Design review of a minibinder against a bacterial HepT-like domain-containing protein

Target sequence: MNSKLLKLAQEIKLEISFLEISIERSLLGWQRYLESNDQLYLDSVALGLHNFYSGLERLFEKVAKVVDGSLPSGANWHQLLLEQISLENPERRPALISVESRKALEEYRGLRHVVRNVYAFQLEPEKLRLLVESAPSIFTQIKTECLAFASFLEH

Starting binder: MSEDEELLRLLRSAHRAIARIAFALLRYLDNYDDDDDDDDDDDDDDDDDDDDELYDLIRRLLFDYLQFAHFFFELMDLIEERIAEARAAQ

A model of the two together, with the target as the first chain:
Amino acid sequence: MNSKLLKLAQEIKLEISFLEISIERSLLGWQRYLESNDQLYLDSVALGLHNFYSGLERLFEKVAKVVDGSLPSGANWHQLLLEQISLENPERRPALISVESRKALEEYRGLRHVVRNVYAFQLEPEKLRLLVESAPSIFTQIKTECLAFASFLEH
Amino acid sequence: MSEDEELLRLLRSAHRAIARIAFALLRYLDNYDDDDDDDDDDDDDDDDDDDDELYDLIRRLLFDYLQFAHFFFELMDLIEERIAEARAAQ
Repeated sequence: MNSKLLKLAQEIKLEISFLEISIERSLLGWQRYLESNDQLYLDSVALGLHNFYSGLERLFEKVAKVVDGSLPSGANWHQLLLEQISLENPERRPALISVESRKALEEYRGLRHVVRNVYAFQLEPEKLRLLVESAPSIFTQIKTECLAFASFLEH
Repeated sequence: MSEDEELLRLLRSAHRAIARIAFALLRYLDNYDDDDDDDDDDDDDDDDDDDDELYDLIRRLLFDYLQFAHFFFELMDLIEERIAEARAAQ
């Protein structure tokens, strides 16, 4: 059993537990926003959702580096990474995430721009609504896929 | 302004300041590995390839912020309820 693959499997499991907390905190902030219309809660929502996406993206980078031995490059490398991870790499690994999960995650890539502008502008709740309301189901699907991949790495 | 109302204002102001720091940290992490495309794993032949301690510390701080913000919100809820109860009793 390869020690690098075992370490990667453990990192996947740990990261999934952190992402679960991020989603939970985003949902709690969103609920408080819905009850109060207080814009203050949207900061927690945006931070949790972006932390969720950024943590997943880094995890995918680690898999690409350790298992595939190659990372995409260029101006659209974020999109190419999601595509790479959603495809089987013959002789090395199955697909990490489904095409459905890849498409769902592409909706989250735009959060990087929203978060970068947050202190210059107020957050727009309509931009966050679809992302935060879909996050539990998307996370449940991705968690299942990532933990199955961690099991693949352990065997 | 009551002491409860002043505390609520201070908590809201403090949370905004902390959130701005958290957003800055997220932006820092978004670019953290962009400059490390020359990855010479051969020089790091140690089997114990630890992740970057700075990256991990910042991620931990962001998780602690998300948890801390939750407690801020719980405290604000209790103070708002006290203010509302005081106003209803008048």

All structures and binding outcomes here are computed predictions, and none has been checked by experiment.

The first variant was R12E+D33E+Y55K. In the binder's first helix, Arg12 formed a salt bridge with target Asp38 and touched Leu40, while Asp33 paired with target Arg58 but lay near Glu61. Tyr55, in the second helix, rested against Arg58. The variant was predicted to bind more weakly than the starting design, which remained the incumbent. Glu12 faced the like charge of Asp38, Glu33 only grazed Arg112, and Lys55 made no lasting contact. Any of these could have contributed.

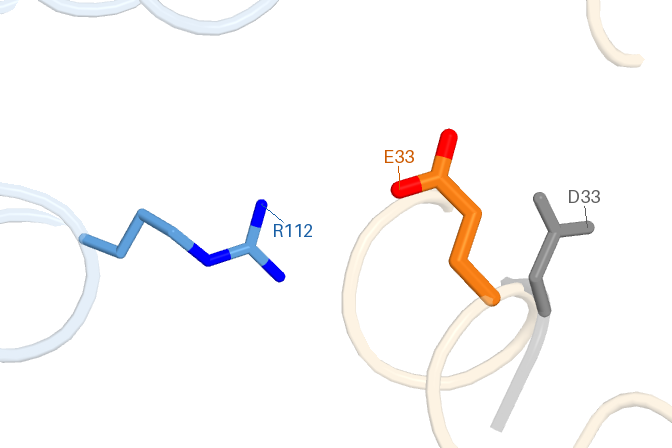
D33E near target Arg112, with the old binder overlaid on the new pose, the old side chain gray, the new one orange and target residues blue. Only one of the repeated predictions is pictured each time, with dashes for its possible hydrogen bonds; only those that persist from model to model count as bonds in the text.

F63Y+F73L altered two aromatic residues of the second helix: Phe63, which lay against target Phe18, and Phe73, which met target Arg32, Tyr41 and Ser44. Predicted binding was weaker. The variant could not be placed reliably, so its contacts offered no explanation.

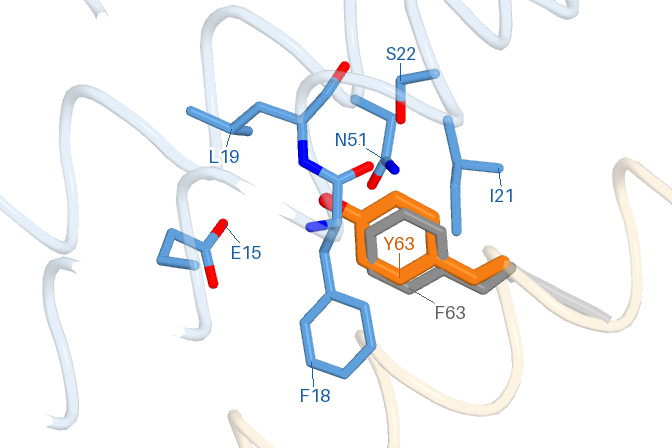
F63Y with target Phe18, Ile21 and their neighbors.

L62E replaced a second-helix leucine that only brushed target Asn51. This variant was predicted to bind more tightly and became the incumbent. Glu62 lay against target Leu47, His50 and Asn51 and hydrogen-bonded to the latter two, while binder Asp56 gained a salt bridge with Arg58. Binder Asp30 lost its hold on His50, but the carboxylate at 62 probably suited this polar patch better than a leucine, whose side chain cannot form hydrogen bonds.

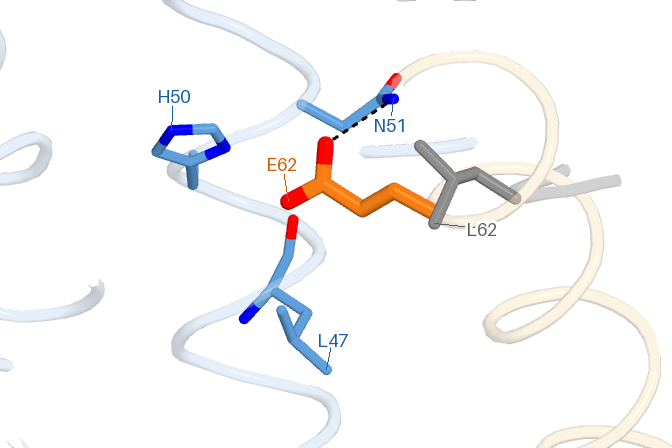
L62E with target Leu47, His50 and Asn51.

L26M+E62R changed that glutamate along with first-helix Leu26, which touched target His50 and Val115. The pair was predicted to bind more weakly. Met26 traded Val115 for Leu47. Arg62 hydrogen-bonded to His50, Asn51 and Ser54 but lacked the glutamate's close packing, and binder Asp56 lost Arg58. Hydrogen bonds alone may not suffice here, though the two changes were not separated.

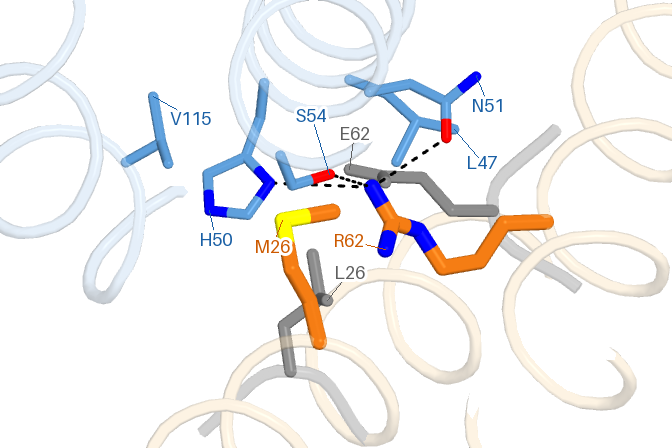
E62R and L26M with target Leu47, His50, Asn51, Ser54 and Val115.

L26I put a differently branched side chain at the same His50 and Val115 contact. Predicted binding was about the same, and the incumbent stayed. Isoleucine kept both partners, suggesting that either aliphatic shape fits.

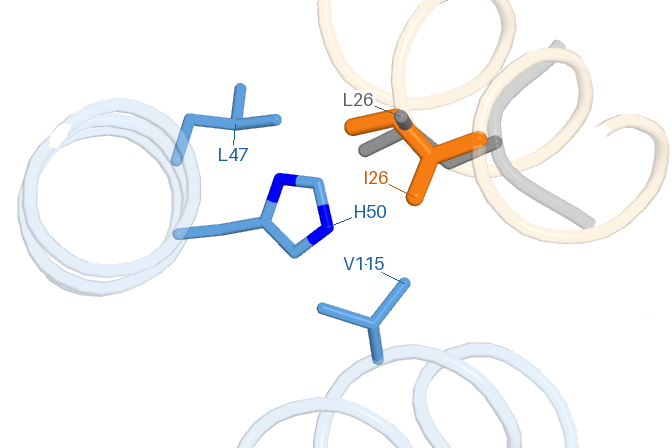
L26I with target Leu47, His50 and Val115.

D52H removed a second-helix aspartate that lay against target Arg58 and formed a salt bridge with it. The variant was predicted to bind about as tightly and was not kept. His52 still touched Arg58 and hydrogen-bonded to it, which apparently compensated for the lost charge pair.

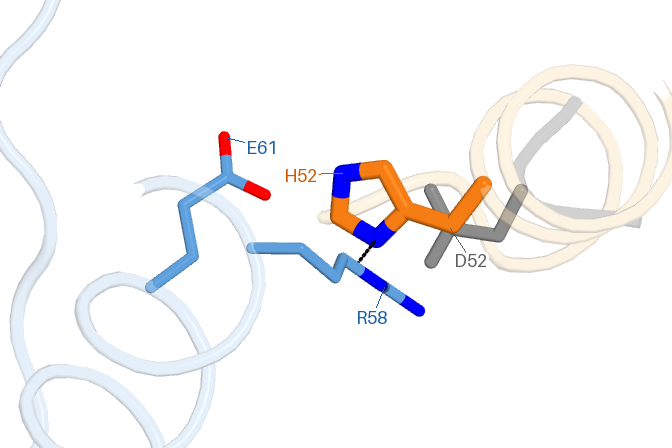
D52H with target Arg58 and Glu61.

In A19N+R59S+Y65N, first-helix Ala19 had touched target Asp43. In the second helix, Arg59 had paired with target Glu15, hydrogen-bonded to Asn51 and touched Ser54, and Tyr65 had covered Ser44 and Leu47. Weaker binding was predicted. Asn19 met Leu47, Ser59 hydrogen-bonded to Arg58, and Asn65 scarcely reached Leu47. Shortening two large side chains plausibly cost packing, but no one change could be blamed.

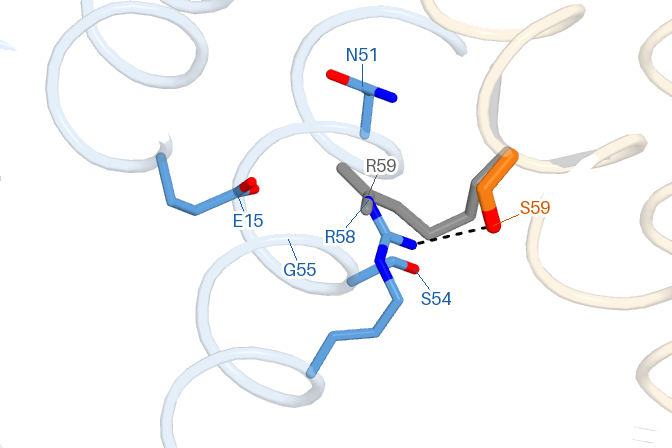
R59S with target Glu15, Asn51, Ser54, Gly55 and Arg58.

R12L+L66F replaced the arginine at target Asp38 and Leu40, together with a second-helix leucine nestled among target Ser22, Arg25, Ser44, Leu47, Gly48 and Asn51. It was predicted to bind far more weakly, and no trustworthy binding arrangement emerged. A phenyl ring may have been too bulky for that enclosed site, although Arg12's charge was gone too.

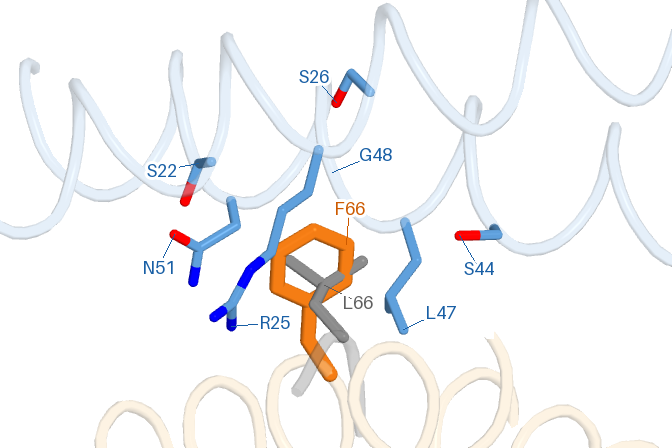
L66F with target Ser22, Arg25, Leu47, Gly48 and nearby residues.

D30E lengthened a first-helix acid that formed a salt bridge with target Arg112. Predicted binding hardly moved, and the incumbent stood. Glu30 only skimmed Arg112, Val115 and Arg116, so the bridge seemed to contribute little.

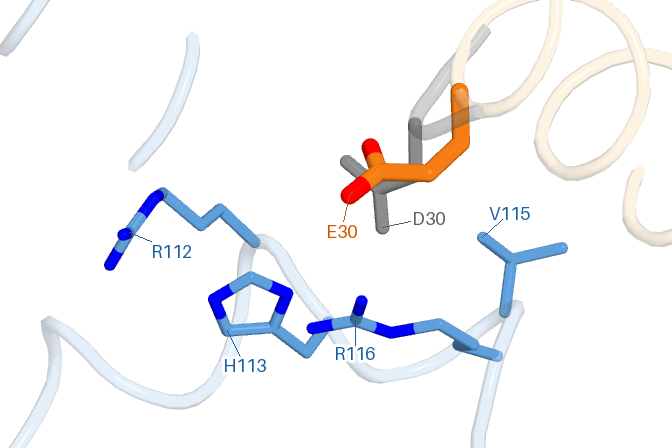
D30E with target Arg112, His113, Val115 and Arg116.

F73P replaced the ring that lay across target Arg32, Leu40, Tyr41 and Ser44. The variant was predicted to bind more weakly. Pro73 kept only Arg32 and Tyr41, while binder Leu66 lost Leu47 and Met76 lost Leu40. Proline covers less surface and lacks the backbone hydrogen that a helix uses, so it may have disturbed its neighbors too.

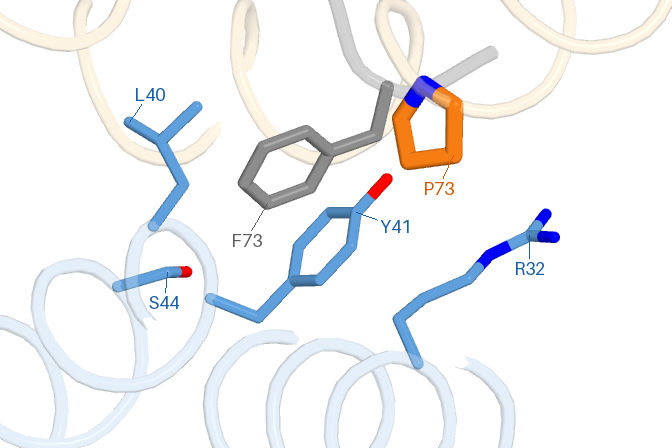
F73P with target Arg32, Leu40, Tyr41 and Ser44.

R20E+D30E revisited the acid paired with target Arg112 and reversed the charge of first-helix Arg20, which had no consistent partner. Predicted binding was essentially unchanged, and neither change was kept. Glu20 remained unengaged. Glu30 did form the Arg112 salt bridge this time, again suggesting that the outcome depended little on it.

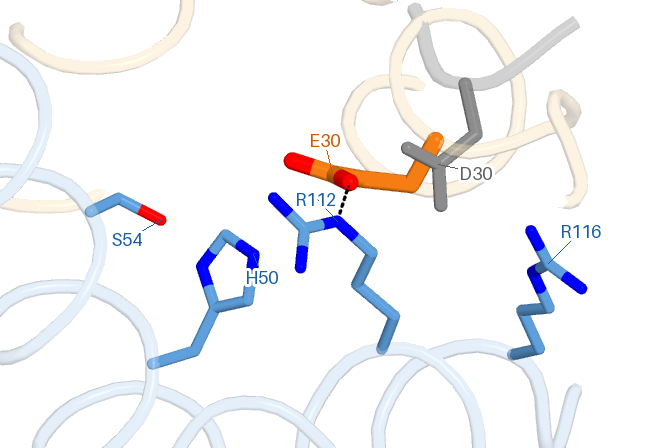
D30E with target His50, Ser54, Arg112 and Arg116.

R12L was then tried alone, removing the arginine that met target Asp38 and Leu40. It was predicted to bind more weakly. Leu12 hardly reached Leu40, and although binder Arg16 took over the Asp38 salt bridge, Ala19 and Leu66 each lost a contact. Arginine's reach and charge probably both helped. The drop was smaller than with R12L+L66F, implying that Phe66 had added to that loss.

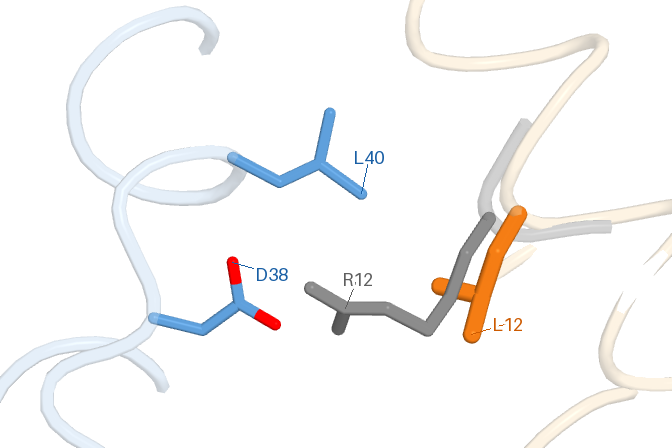
R12L with target Asp38 and Leu40.

R12E+F23W changed the same arginine and first-helix Phe23, which sat against target Asp43, Leu47, Val115 and Val118. Predicted binding weakened. The binder adopted a different pose, with Trp23 hydrogen-bonding to Asp43 and touching Ala46, Leu47, Val115 and Phe121. Glu12 again faced Asp38, and that repulsion could account for the result without any penalty from tryptophan.

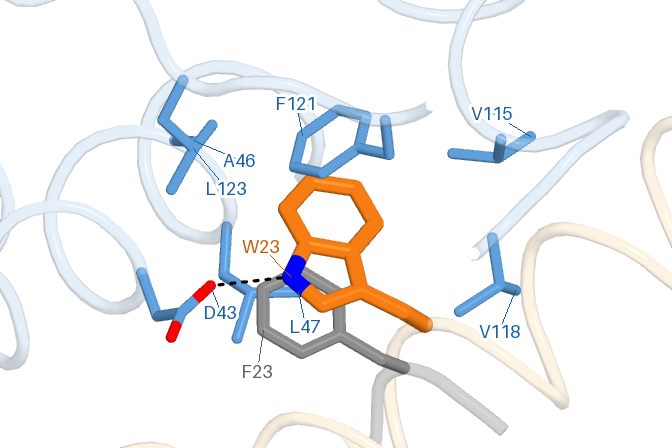
F23W with target Asp43, Leu47, Val115, Phe121 and their neighbors.

F73R put a positive charge where the ring met target Arg32, Leu40, Tyr41 and Ser44. Far weaker binding was predicted, and the binder had no dependable placement. Lost aromatic packing and repulsion from Arg32 were likely causes.

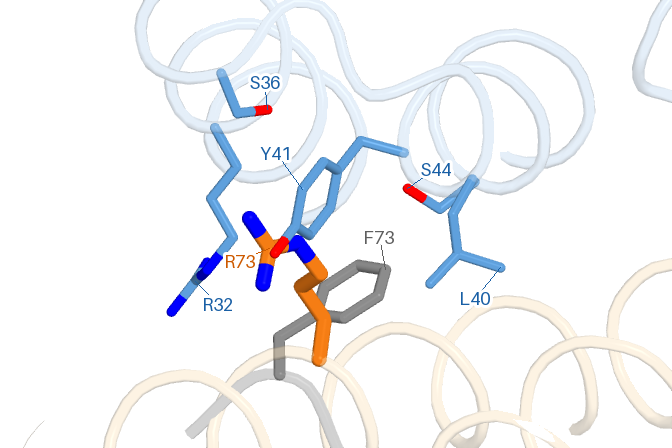
F73R overlaid on the earlier design's pose, with target Arg32, Ser36, Leu40, Tyr41 and Ser44.

D30Y+D33G replaced two first-helix acids: Asp30, paired with target Arg112, and Asp33, which by then had no stable contact. The variant was predicted to bind more tightly and became the incumbent. The pose shifted, and Tyr30 hydrogen-bonded to His50 while lying against it, Arg112 and Arg116. Gly33 stayed unengaged. An aromatic ring can pack along arginine side chains, making Tyr30 a plausible source of the gain, though it was never tested alone.

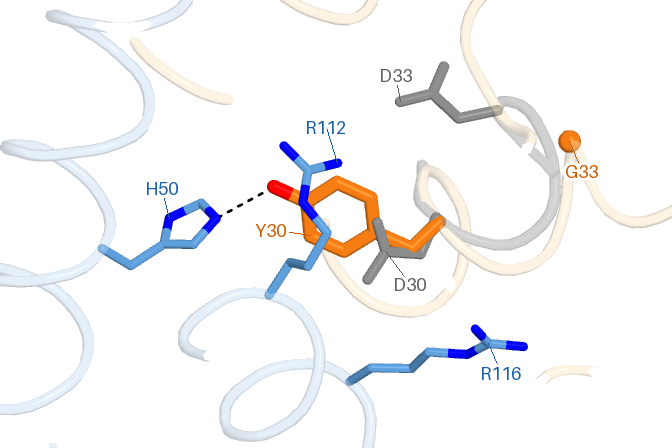
D30Y and D33G with target His50, Arg112 and Arg116.

R27K+R59K+Q67A spanned both helices. Arg27 had touched target Arg116 and Tyr119, Arg59 had engaged Glu15, Asn51 and Ser54, and Gln67 had hydrogen-bonded to Arg25. The combination was predicted to bind more weakly. In a shifted pose, Lys27 lost Tyr119, Lys59 lost the Glu15 salt bridge and the Ser54 hydrogen bond, and Ala67 only grazed Arg25. Several modest losses may have added up.

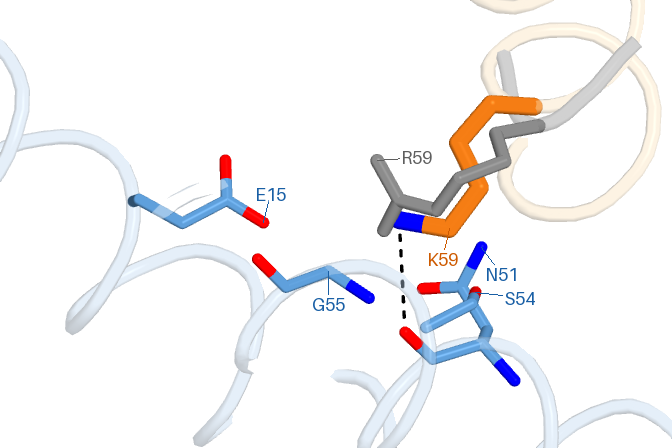
R59K with target Glu15, Asn51, Ser54 and Gly55.

R20G+G33E+R59L changed Arg20, which now touched target Tyr119 and made a backbone hydrogen bond with it, the unengaged Gly33, and Arg59 at target Glu15, Asn51 and Ser54. This variant was predicted to bind more tightly and replaced the incumbent. Gly20 scarcely touched Tyr119, but Glu33 formed a salt bridge with Arg112. Leu59 kept a backbone hydrogen bond with Asn51 and contact with Ser54, and binder Tyr55 gained a hydrogen bond to Ser54. The new charge pair may have helped, though no change was isolated. The Glu15 bridge was evidently dispensable in this setting.

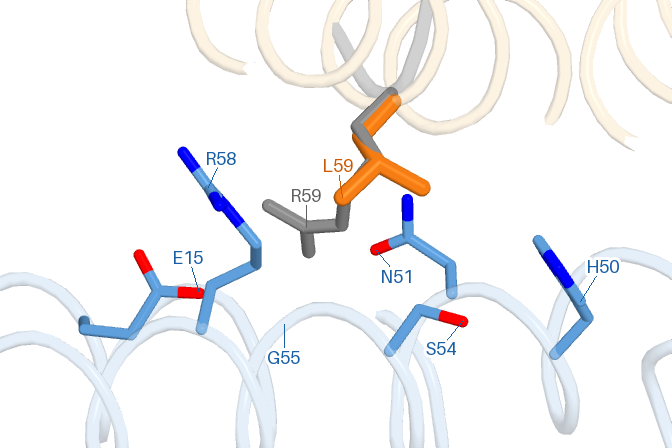
R59L with target Glu15, Asn51, Ser54, Arg58 and their neighbors.

That variant was the best overall, with a confidently modelled interface and far tighter predicted binding than the starting design. Its net changes were R20G+D30Y+D33E+R59L+L62E.

Final binder: MSEDEELLRLLRSAHRAIAGIAFALLRYLYNYEDDDDDDDDDDDDDDDDDDDELYDLILRLEFDYLQFAHFFFELMDLIEERIAEARAAQ

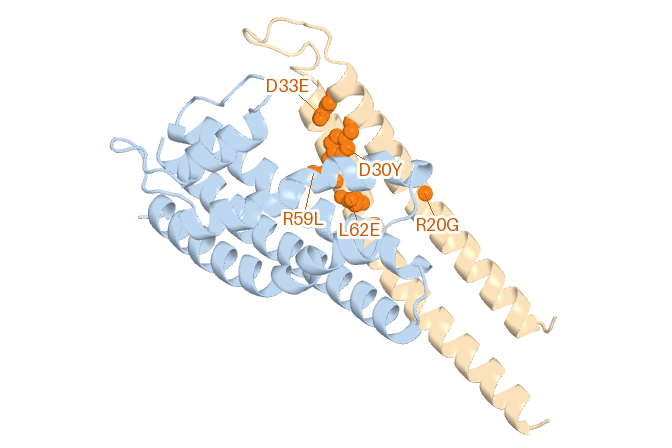
The final complex, with the target pale blue, the binder pale orange and side chains that differ from the start as orange spheres.

The predictions favored two helices combining close packing with well-placed polar groups. Single changes gave the clearest support to binder Glu62 hydrogen-bonding with target His50 and Asn51, Arg12 reaching target Asp38 and Leu40, and Phe73 covering target Arg32, Tyr41 and Ser44. Combined changes pointed to Tyr30 between target His50 and Arg116, Glu33 beside target Arg112, and a side chain no bulkier than leucine at 66. Binder Phe23, Phe63 and Tyr65 supplied further packing around target Leu47 and Phe18, though their individual value was untested. Position 26 accepted leucine or isoleucine, 52 accepted aspartate or histidine, and 59 did not need a charge. The predictions argued against leucine or an acid at 12, proline or arginine at 73 and, less directly, arginine at 62 and phenylalanine at 66.